# Fitting a minibinder to MutT

The surface this binder covers is made mostly of β-strands and their adjoining loops, where tryptophans and a tyrosine lie among charged side chains. It belongs to the 8-oxo-dGTP pyrophosphatase MutT, a NUDIX enzyme from Sphingomonadales. The 79-residue minibinder meets it with its second helix, a loop and its first strand.

Target sequence: MTLTDRLRAALSNRPDMELLAGDHADLARHAATDLTAAAVLIAFTDRPDPGILLTQRAETLRHHAGQVAFPGGRLDPGEDAIAAALREAEEEIALPRAVVELVGAIDPYRTGTRFDITPVVGVVPPDLALVPAEAEVASVFEVPFSFLRDPARHHRASAWWQGAERHYIEIPWNDRRIWGATAAMIVNLSHRLASL

Starting binder sequence: SPIMDELKRRFDAALDRAARKEGIAPELVESGKRFAHDIIEHFGFDSLDNFRLTFYMETPKGTKTFRFDSATSEIVEVN

Here is the predicted structure of the unmutated complex.
Amino acid sequence: MTLTDRLRAALSNRPDMELLAGDHADLARHAATDLTAAAVLIAFTDRPDPGILLTQRAETLRHHAGQVAFPGGRLDPGEDAIAAALREAEEEIALPRAVVELVGAIDPYRTGTRFDITPVVGVVPPDLALVPAEAEVASVFEVPFSFLRDPARHHRASAWWQGAERHYIEIPWNDRRIWGATAAMIVNLSHRLASL
Amino acid sequence: SPIMDELKRRFDAALDRAARKEGIAPELVESGKRFAHDIIEHFGFDSLDNFRLTFYMETPKGTKTFRFDSATSEIVEVN
Repeated sequence: MTLTDRLRAALSNRPDMELLAGDHADLARHAATDLTAAAVLIAFTDRPDPGILLTQRAETLRHHAGQVAFPGGRLDPGEDAIAAALREAEEEIALPRAVVELVGAIDPYRTGTRFDITPVVGVVPPDLALVPAEAEVASVFEVPFSFLRDPARHHRASAWWQGAERHYIEIPWNDRRIWGATAAMIVNLSHRLASL
Repeated sequence: SPIMDELKRRFDAALDRAARKEGIAPELVESGKRFAHDIIEHFGFDSLDNFRLTFYMETPKGTKTFRFDSATSEIVEVN
């Protein structure tokens, strides 16, 4: 059974827990027309212990500089989420569209920064010679999914603001921090793939 | 924003002090500063008195939980 078949089978099941829908309790304050559609590629490497490709955003970017994120970005006019995820991954890390075996889009995630993110799952060959586009991406790296799915790695962080405590997840890996929307989507993915 | 810039400065100074006390590796200190800066920008904080951040840091003695309080400009270990 291929990794693609295993992922498709696992994603056809109900998640083992309620999924995270967004960064902020006040998601209702953002009308649907106020959100910018975006897509990310969750690329599993096809090896016995699969990893997921992640990027570190370039330090020179206006927003979210230096953050760990999936390859991805805003949808172009007329573009669907799958096309956007593949285009952005090719632009950002030179991942050829032809090597990506699509599994499908999964549960969207809404950010407090007004993005409506559709994660797109795919499988890629391991050990590709990926090349970060230096204007947007400082580095590309692989993290084992066995690490990312482990609930012992999911730490709660919180910020207190105006009489309310806000909670989010951080996943420290080596000298990096995966947090916010990226961490939330990883947690959702782990629950969607509980049978994997 | 001048307020967000000052919050970042206070956090950075507090983390530098806590890191010297705890022996936290420099690359982890820089990662922690980036994390806090992103949180400050994400929530758009507009007051120097009302920001508290609880976060994890790896130290030579294990992973510990810390809290920054903008009103005191201090980072302290919490349970």

Every effect described here comes from a model's assessment of a predicted interface, so structures and outcomes alike are computed, not measured.

## F45V

What happens when a phenylalanine in the binder's loop shrinks to valine?

Result: Predicted binding is much stronger, and the mutation is kept. F45 lies against target A159 and W161, whereas valine touches only W161. Binder F43 leaves target Y168 for A159 and a backbone hydrogen bond with W161, and binder F51 also reaches that tryptophan. The smaller residue probably lets its neighbours settle in.

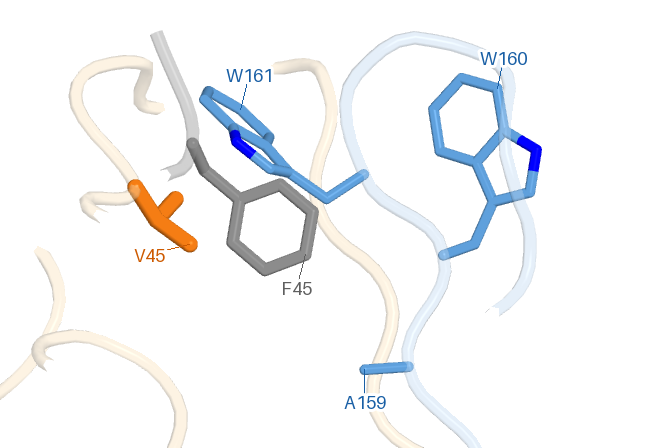
F45V beside target A159, W160 and W161, with the old side chain gray, the new one orange and target residues blue. Here and below, any dashes link polar atoms that lie close in one sampled model; the description keeps to bonds found in a majority of the models.

## S31G

Does the second helix need its serine side chain?

Result: Predicted binding is about the same without it, so serine stays. Its hydrogen bond to the target's D175 backbone disappears, while binder F35 gains contact with target E170, perhaps in compensation.

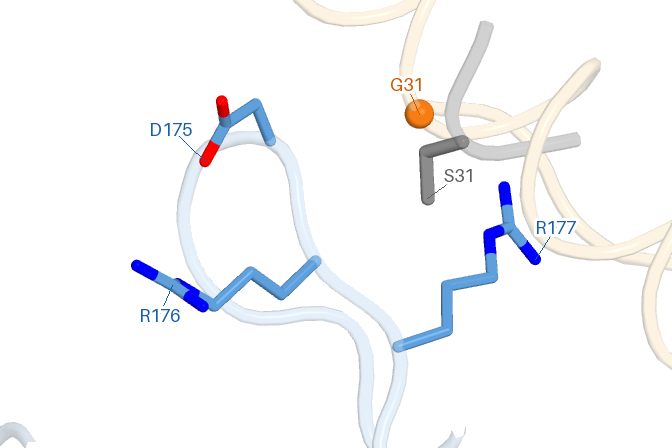
S31G near target D175, R176 and R177.

## F43L

Can leucine replace the aromatic ring near the end of that helix?

Result: Yes, predicted binding strengthens, and L43 joins V45 in the best design so far. Leucine keeps the contact with target R166 and the backbone hydrogen bond with W161, but packs against W161 in place of A159. Its branched shape may fit better beside the tryptophan.

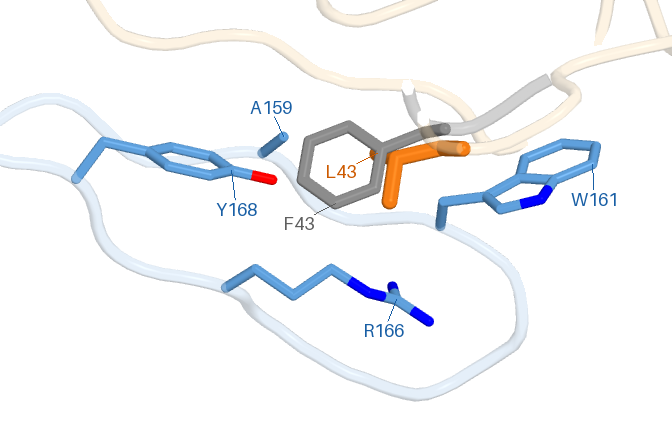
F43L among target A159, W161, R166 and Y168.

## N50D

What does a negative charge do in the binder's loop?

Result: It makes little difference to predicted binding and is not kept. Asparagine only grazes target W160, W161 and Q162, while aspartate hydrogen-bonds to W160. The cost of taking water away from a charged group may cancel that gain.

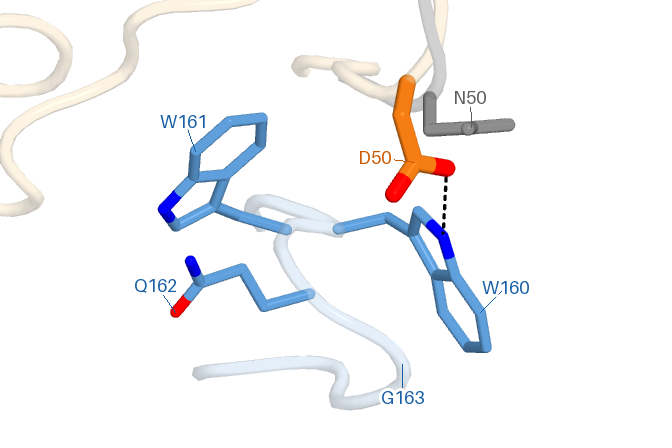
N50D alongside target W160, W161 and Q162.

## S47V

Would a hydrophobic valine suit this loop better than serine?

Result: Predicted binding holds level, and serine remains. Either residue rests against target W161, so the extra hydrocarbon appears to find no new partner.

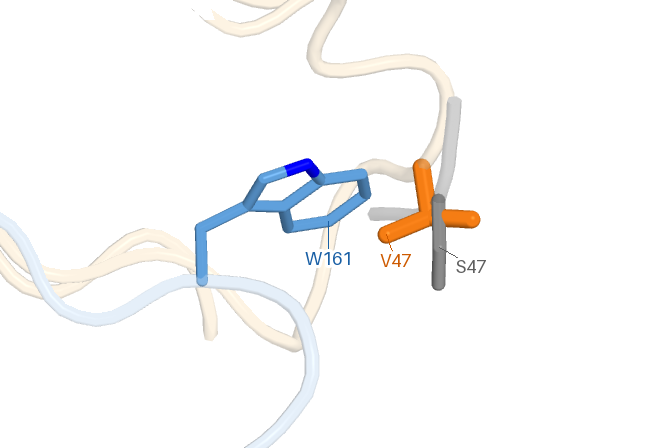
S47V next to target W161.

## F55I

How does the binder's first strand take to isoleucine in place of phenylalanine?

Result: The mutant is predicted to bind about as well as the best design so far, which stands. Phenylalanine skims target A157 and E170, and isoleucine skims R156 and A157. The binder shifts, moving its F35 from target R177 and W179 to R156, and the contacts do not explain why this costs so little.

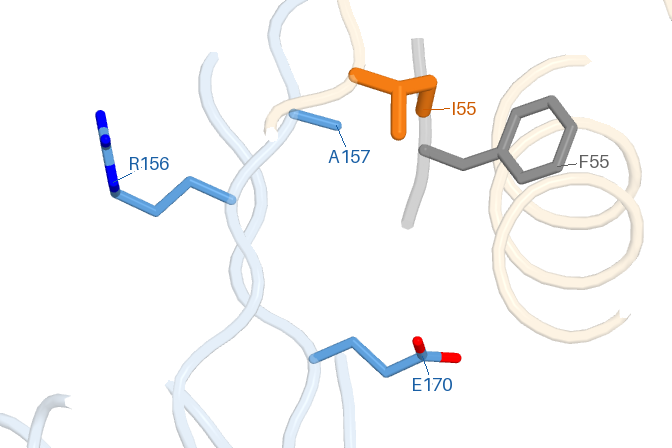
F55I near target R156, A157 and E170.

## S31G, with L43 present

How does the same glycine fare now that the binder carries L43?

Result: This time predicted binding is stronger, and G31 is carried forward. Here serine already lacks its hydrogen bond, and both residues only brush target D175, R176 and R177. With glycine, binder E30 reaches target D175, binder H42 meets target Y168, and binder D38 hydrogen-bonds to target W179. Removing an idle side chain may let the helix seat more closely.

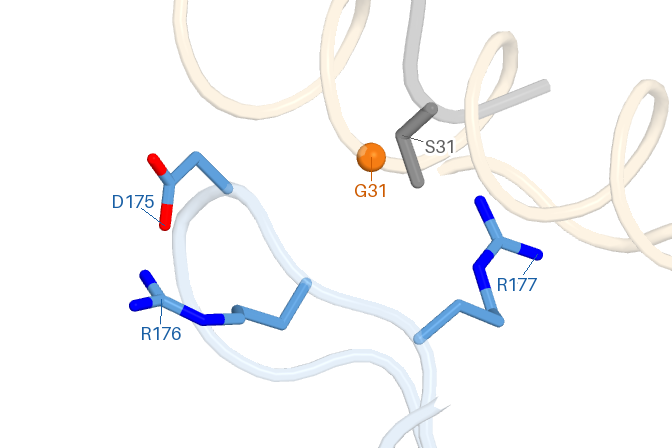
S31G beside target D175, R176 and R177.

## F35Y

What follows from adding a hydroxyl to the phenylalanine midway along the helix?

Result: Predicted binding becomes much weaker, so phenylalanine stays. Both rings contact target A157, E170, R177 and W179, but binder D38 loses its hydrogen bond to target W179 and binder E30 leaves target D175. The ring's own contacts do not explain the drop, though a partly buried hydroxyl could be costly.

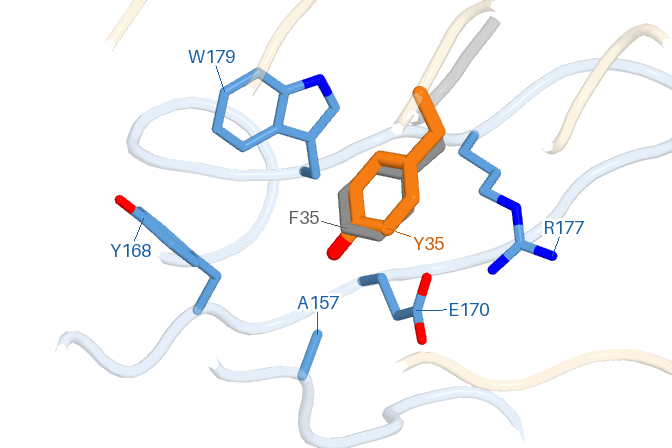
F35Y among target A157, Y168, E170, R177 and W179.

## R34L

Can the neighbouring arginine be traded for an uncharged leucine?

Result: The trade weakens predicted binding and is dropped. Arginine forms a salt bridge with target E59 and hydrogen bonds to target Q56 and the D175 backbone. Leucine instead packs against target R177, with a backbone hydrogen bond. Losing the polar network seems to outweigh any relief from the like charge of target R176.

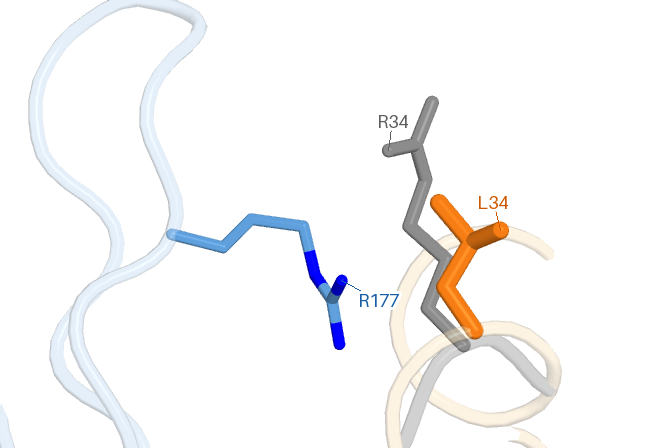
R34L beside target R177, with the old binder laid onto the new pose.

## F35I

Is isoleucine, hydrophobic but not aromatic, enough at binder position 35?

Result: No, predicted binding is far weaker, and F35 is retained. Isoleucine keeps target R177 and W179 but misses A157 and E170, which suggests that spanning this site takes the ring's reach.

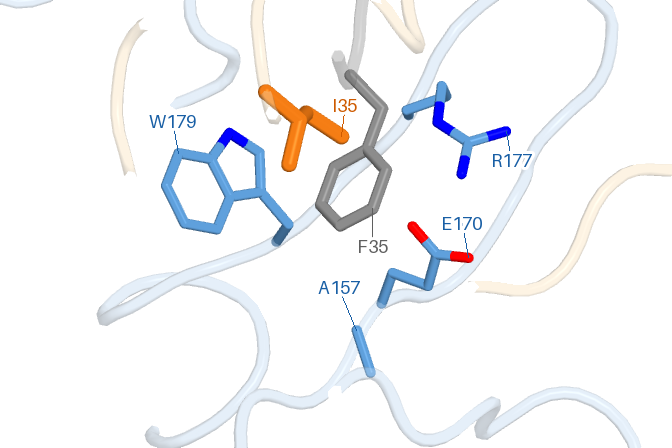
F35I with target A157, E170, R177 and W179.

## R52Y

What if an arginine in the binder's strand becomes tyrosine?

Result: The mutant has weaker predicted binding and is set aside. Both residues lie against target W160 and pair with its backbone. The cause may lie farther away, where binder E27 and E30 lose target D175 and binder F35 loses target R177.

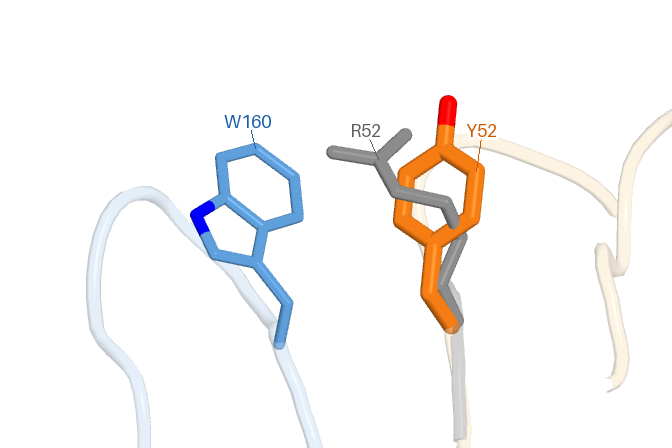
R52Y at target W160, with the old binder overlaid on the new pose.

## F51Y

How does an added hydroxyl fare on a phenylalanine in the loop?

Result: Predicted binding weakens, so F51 stays. Either ring touches target W161, leaving no clear local explanation. As in the previous mutant, the binder's helix gives up contacts with target D175, and binder R34 takes over from F35 against target R177.

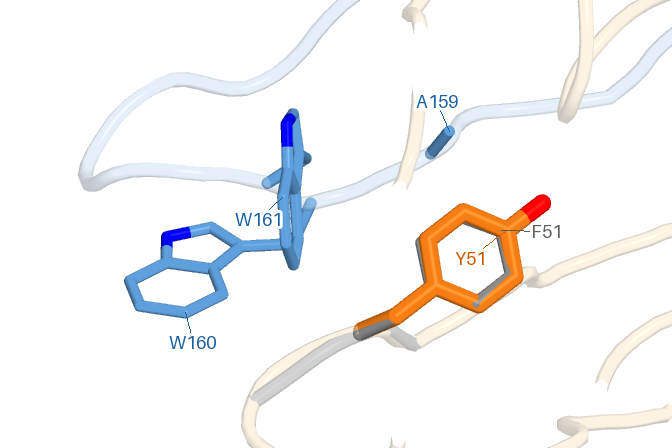
F51Y near target A159, W160 and W161, with the old binder placed on the new pose.

## G31Y

What happens if a bulky tyrosine replaces the glycine introduced into the helix?

Result: Much weaker predicted binding follows, and glycine is kept. Where glycine hardly meets the target, tyrosine hydrogen-bonds to target E170 and touches P172. Yet binder E27 and E30 lose target D175, and binder F35 loses target R177. The new contacts probably come at the price of displacing the helix.

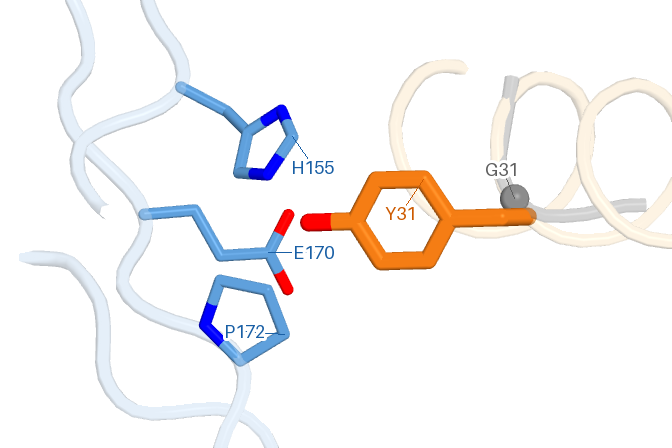
G31Y near target H155, E170 and P172, with the old binder superimposed on the new pose.

## G32N

Does the adjacent glycine tolerate asparagine?

Result: Predicted binding is essentially unchanged, and G32 remains. Neither residue does more than graze target R177. Elsewhere, gains and losses appear to balance: binder Y56, for example, gains a hydrogen bond to target R177 and loses a backbone one with target E170.

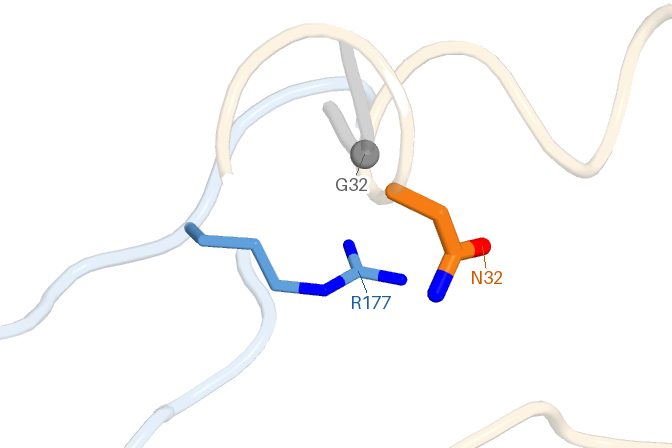
G32N near target R177.

## V45I

Does one more carbon matter at binder position 45?

Result: It scarcely moves predicted binding, so valine stays. Both side chains rest on target W161, suggesting that either branched aliphatic residue suits this spot.

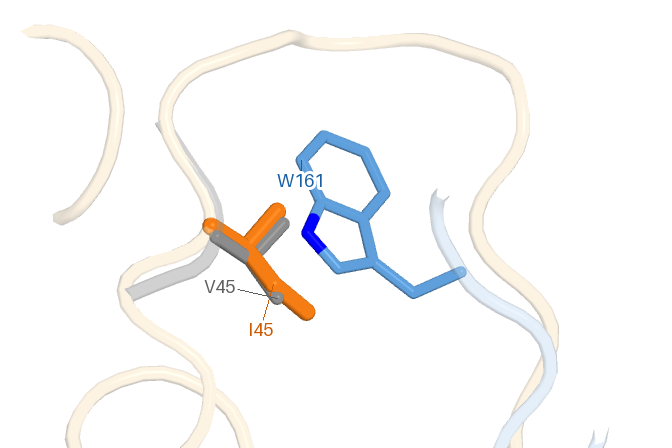
V45I against target W161.

## F35K

Could a positively charged lysine do the work of the mid-helix phenylalanine?

Result: Binding is predicted to be far weaker, and the mutation is discarded. Lysine makes a salt bridge with target E170 but gives up A157, R177 and W179. The charge pair seems a poor substitute for broad packing.

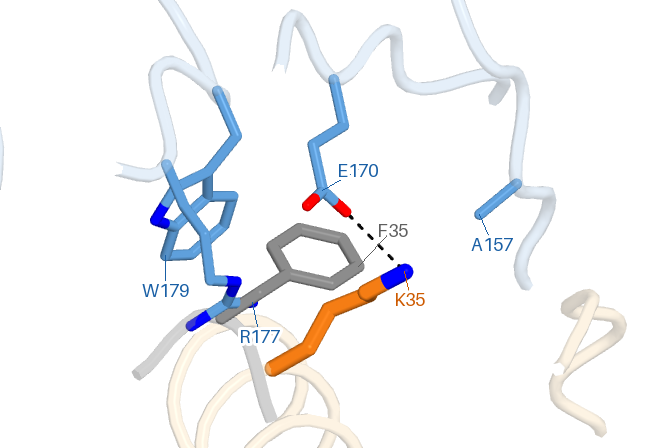
F35K among target A157, E170, R177 and W179.

## F35A

And if that side chain is trimmed to alanine?

Result: Predicted binding is again much weaker, leaving F35 in place. Alanine barely reaches target E170 and R177 and loses A157 and W179, probably leaving a gap. A new salt bridge between binder D38 and target R177 does not make up for it.

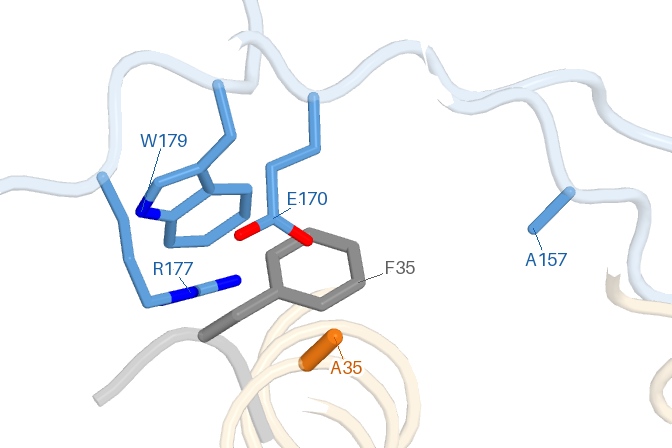
F35A with target A157, E170, R177 and W179.

## F45V, F43L and S31G together

The best design overall carries these three mutations, and its predicted binding is much stronger than that of the start, with a confidently modelled interface.

Final binder sequence: SPIMDELKRRFDAALDRAARKEGIAPELVEGGKRFAHDIIEHLGVDSLDNFRLTFYMETPKGTKTFRFDSATSEIVEVN

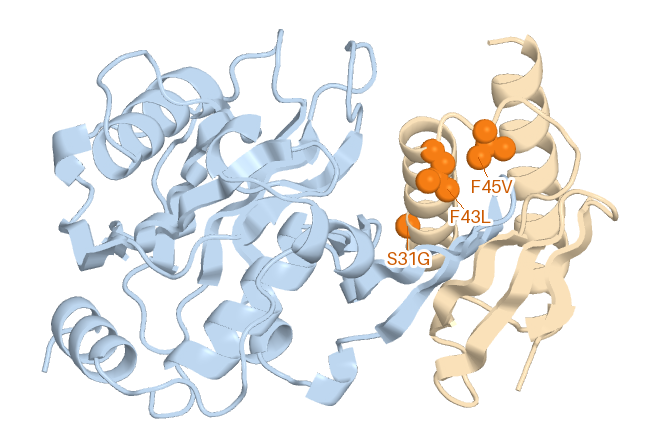
The final complex, with the target pale blue, the binder pale orange and side chains that differ from the start as orange spheres.

## What does this target want from a binder?

On the helix, the predictions favor phenylalanine at binder position 35, spanning target A157, E170, R177 and W179, and arginine at 34, reaching target Q56 and E59. Binder D38, I39 and H42, not varied here, also gather around target W179. Glycine is preferred at 31 once leucine occupies 43.

Around target W161, they favor leucine at binder position 43, valine or isoleucine at 45, and phenylalanine at 51. Along the strand, binder R52 and T54 pair backbone to backbone with target W160 and S158, and arginine does better than tyrosine at 52. The mutations tried at 32, 47, 50 and 55 offer no clear gain.

The predictions argue against tyrosine at binder positions 31, 35, 51 and 52, phenylalanine at 43 and 45, leucine at 34, and a smaller or charged residue at 35, even one that brings a new salt bridge.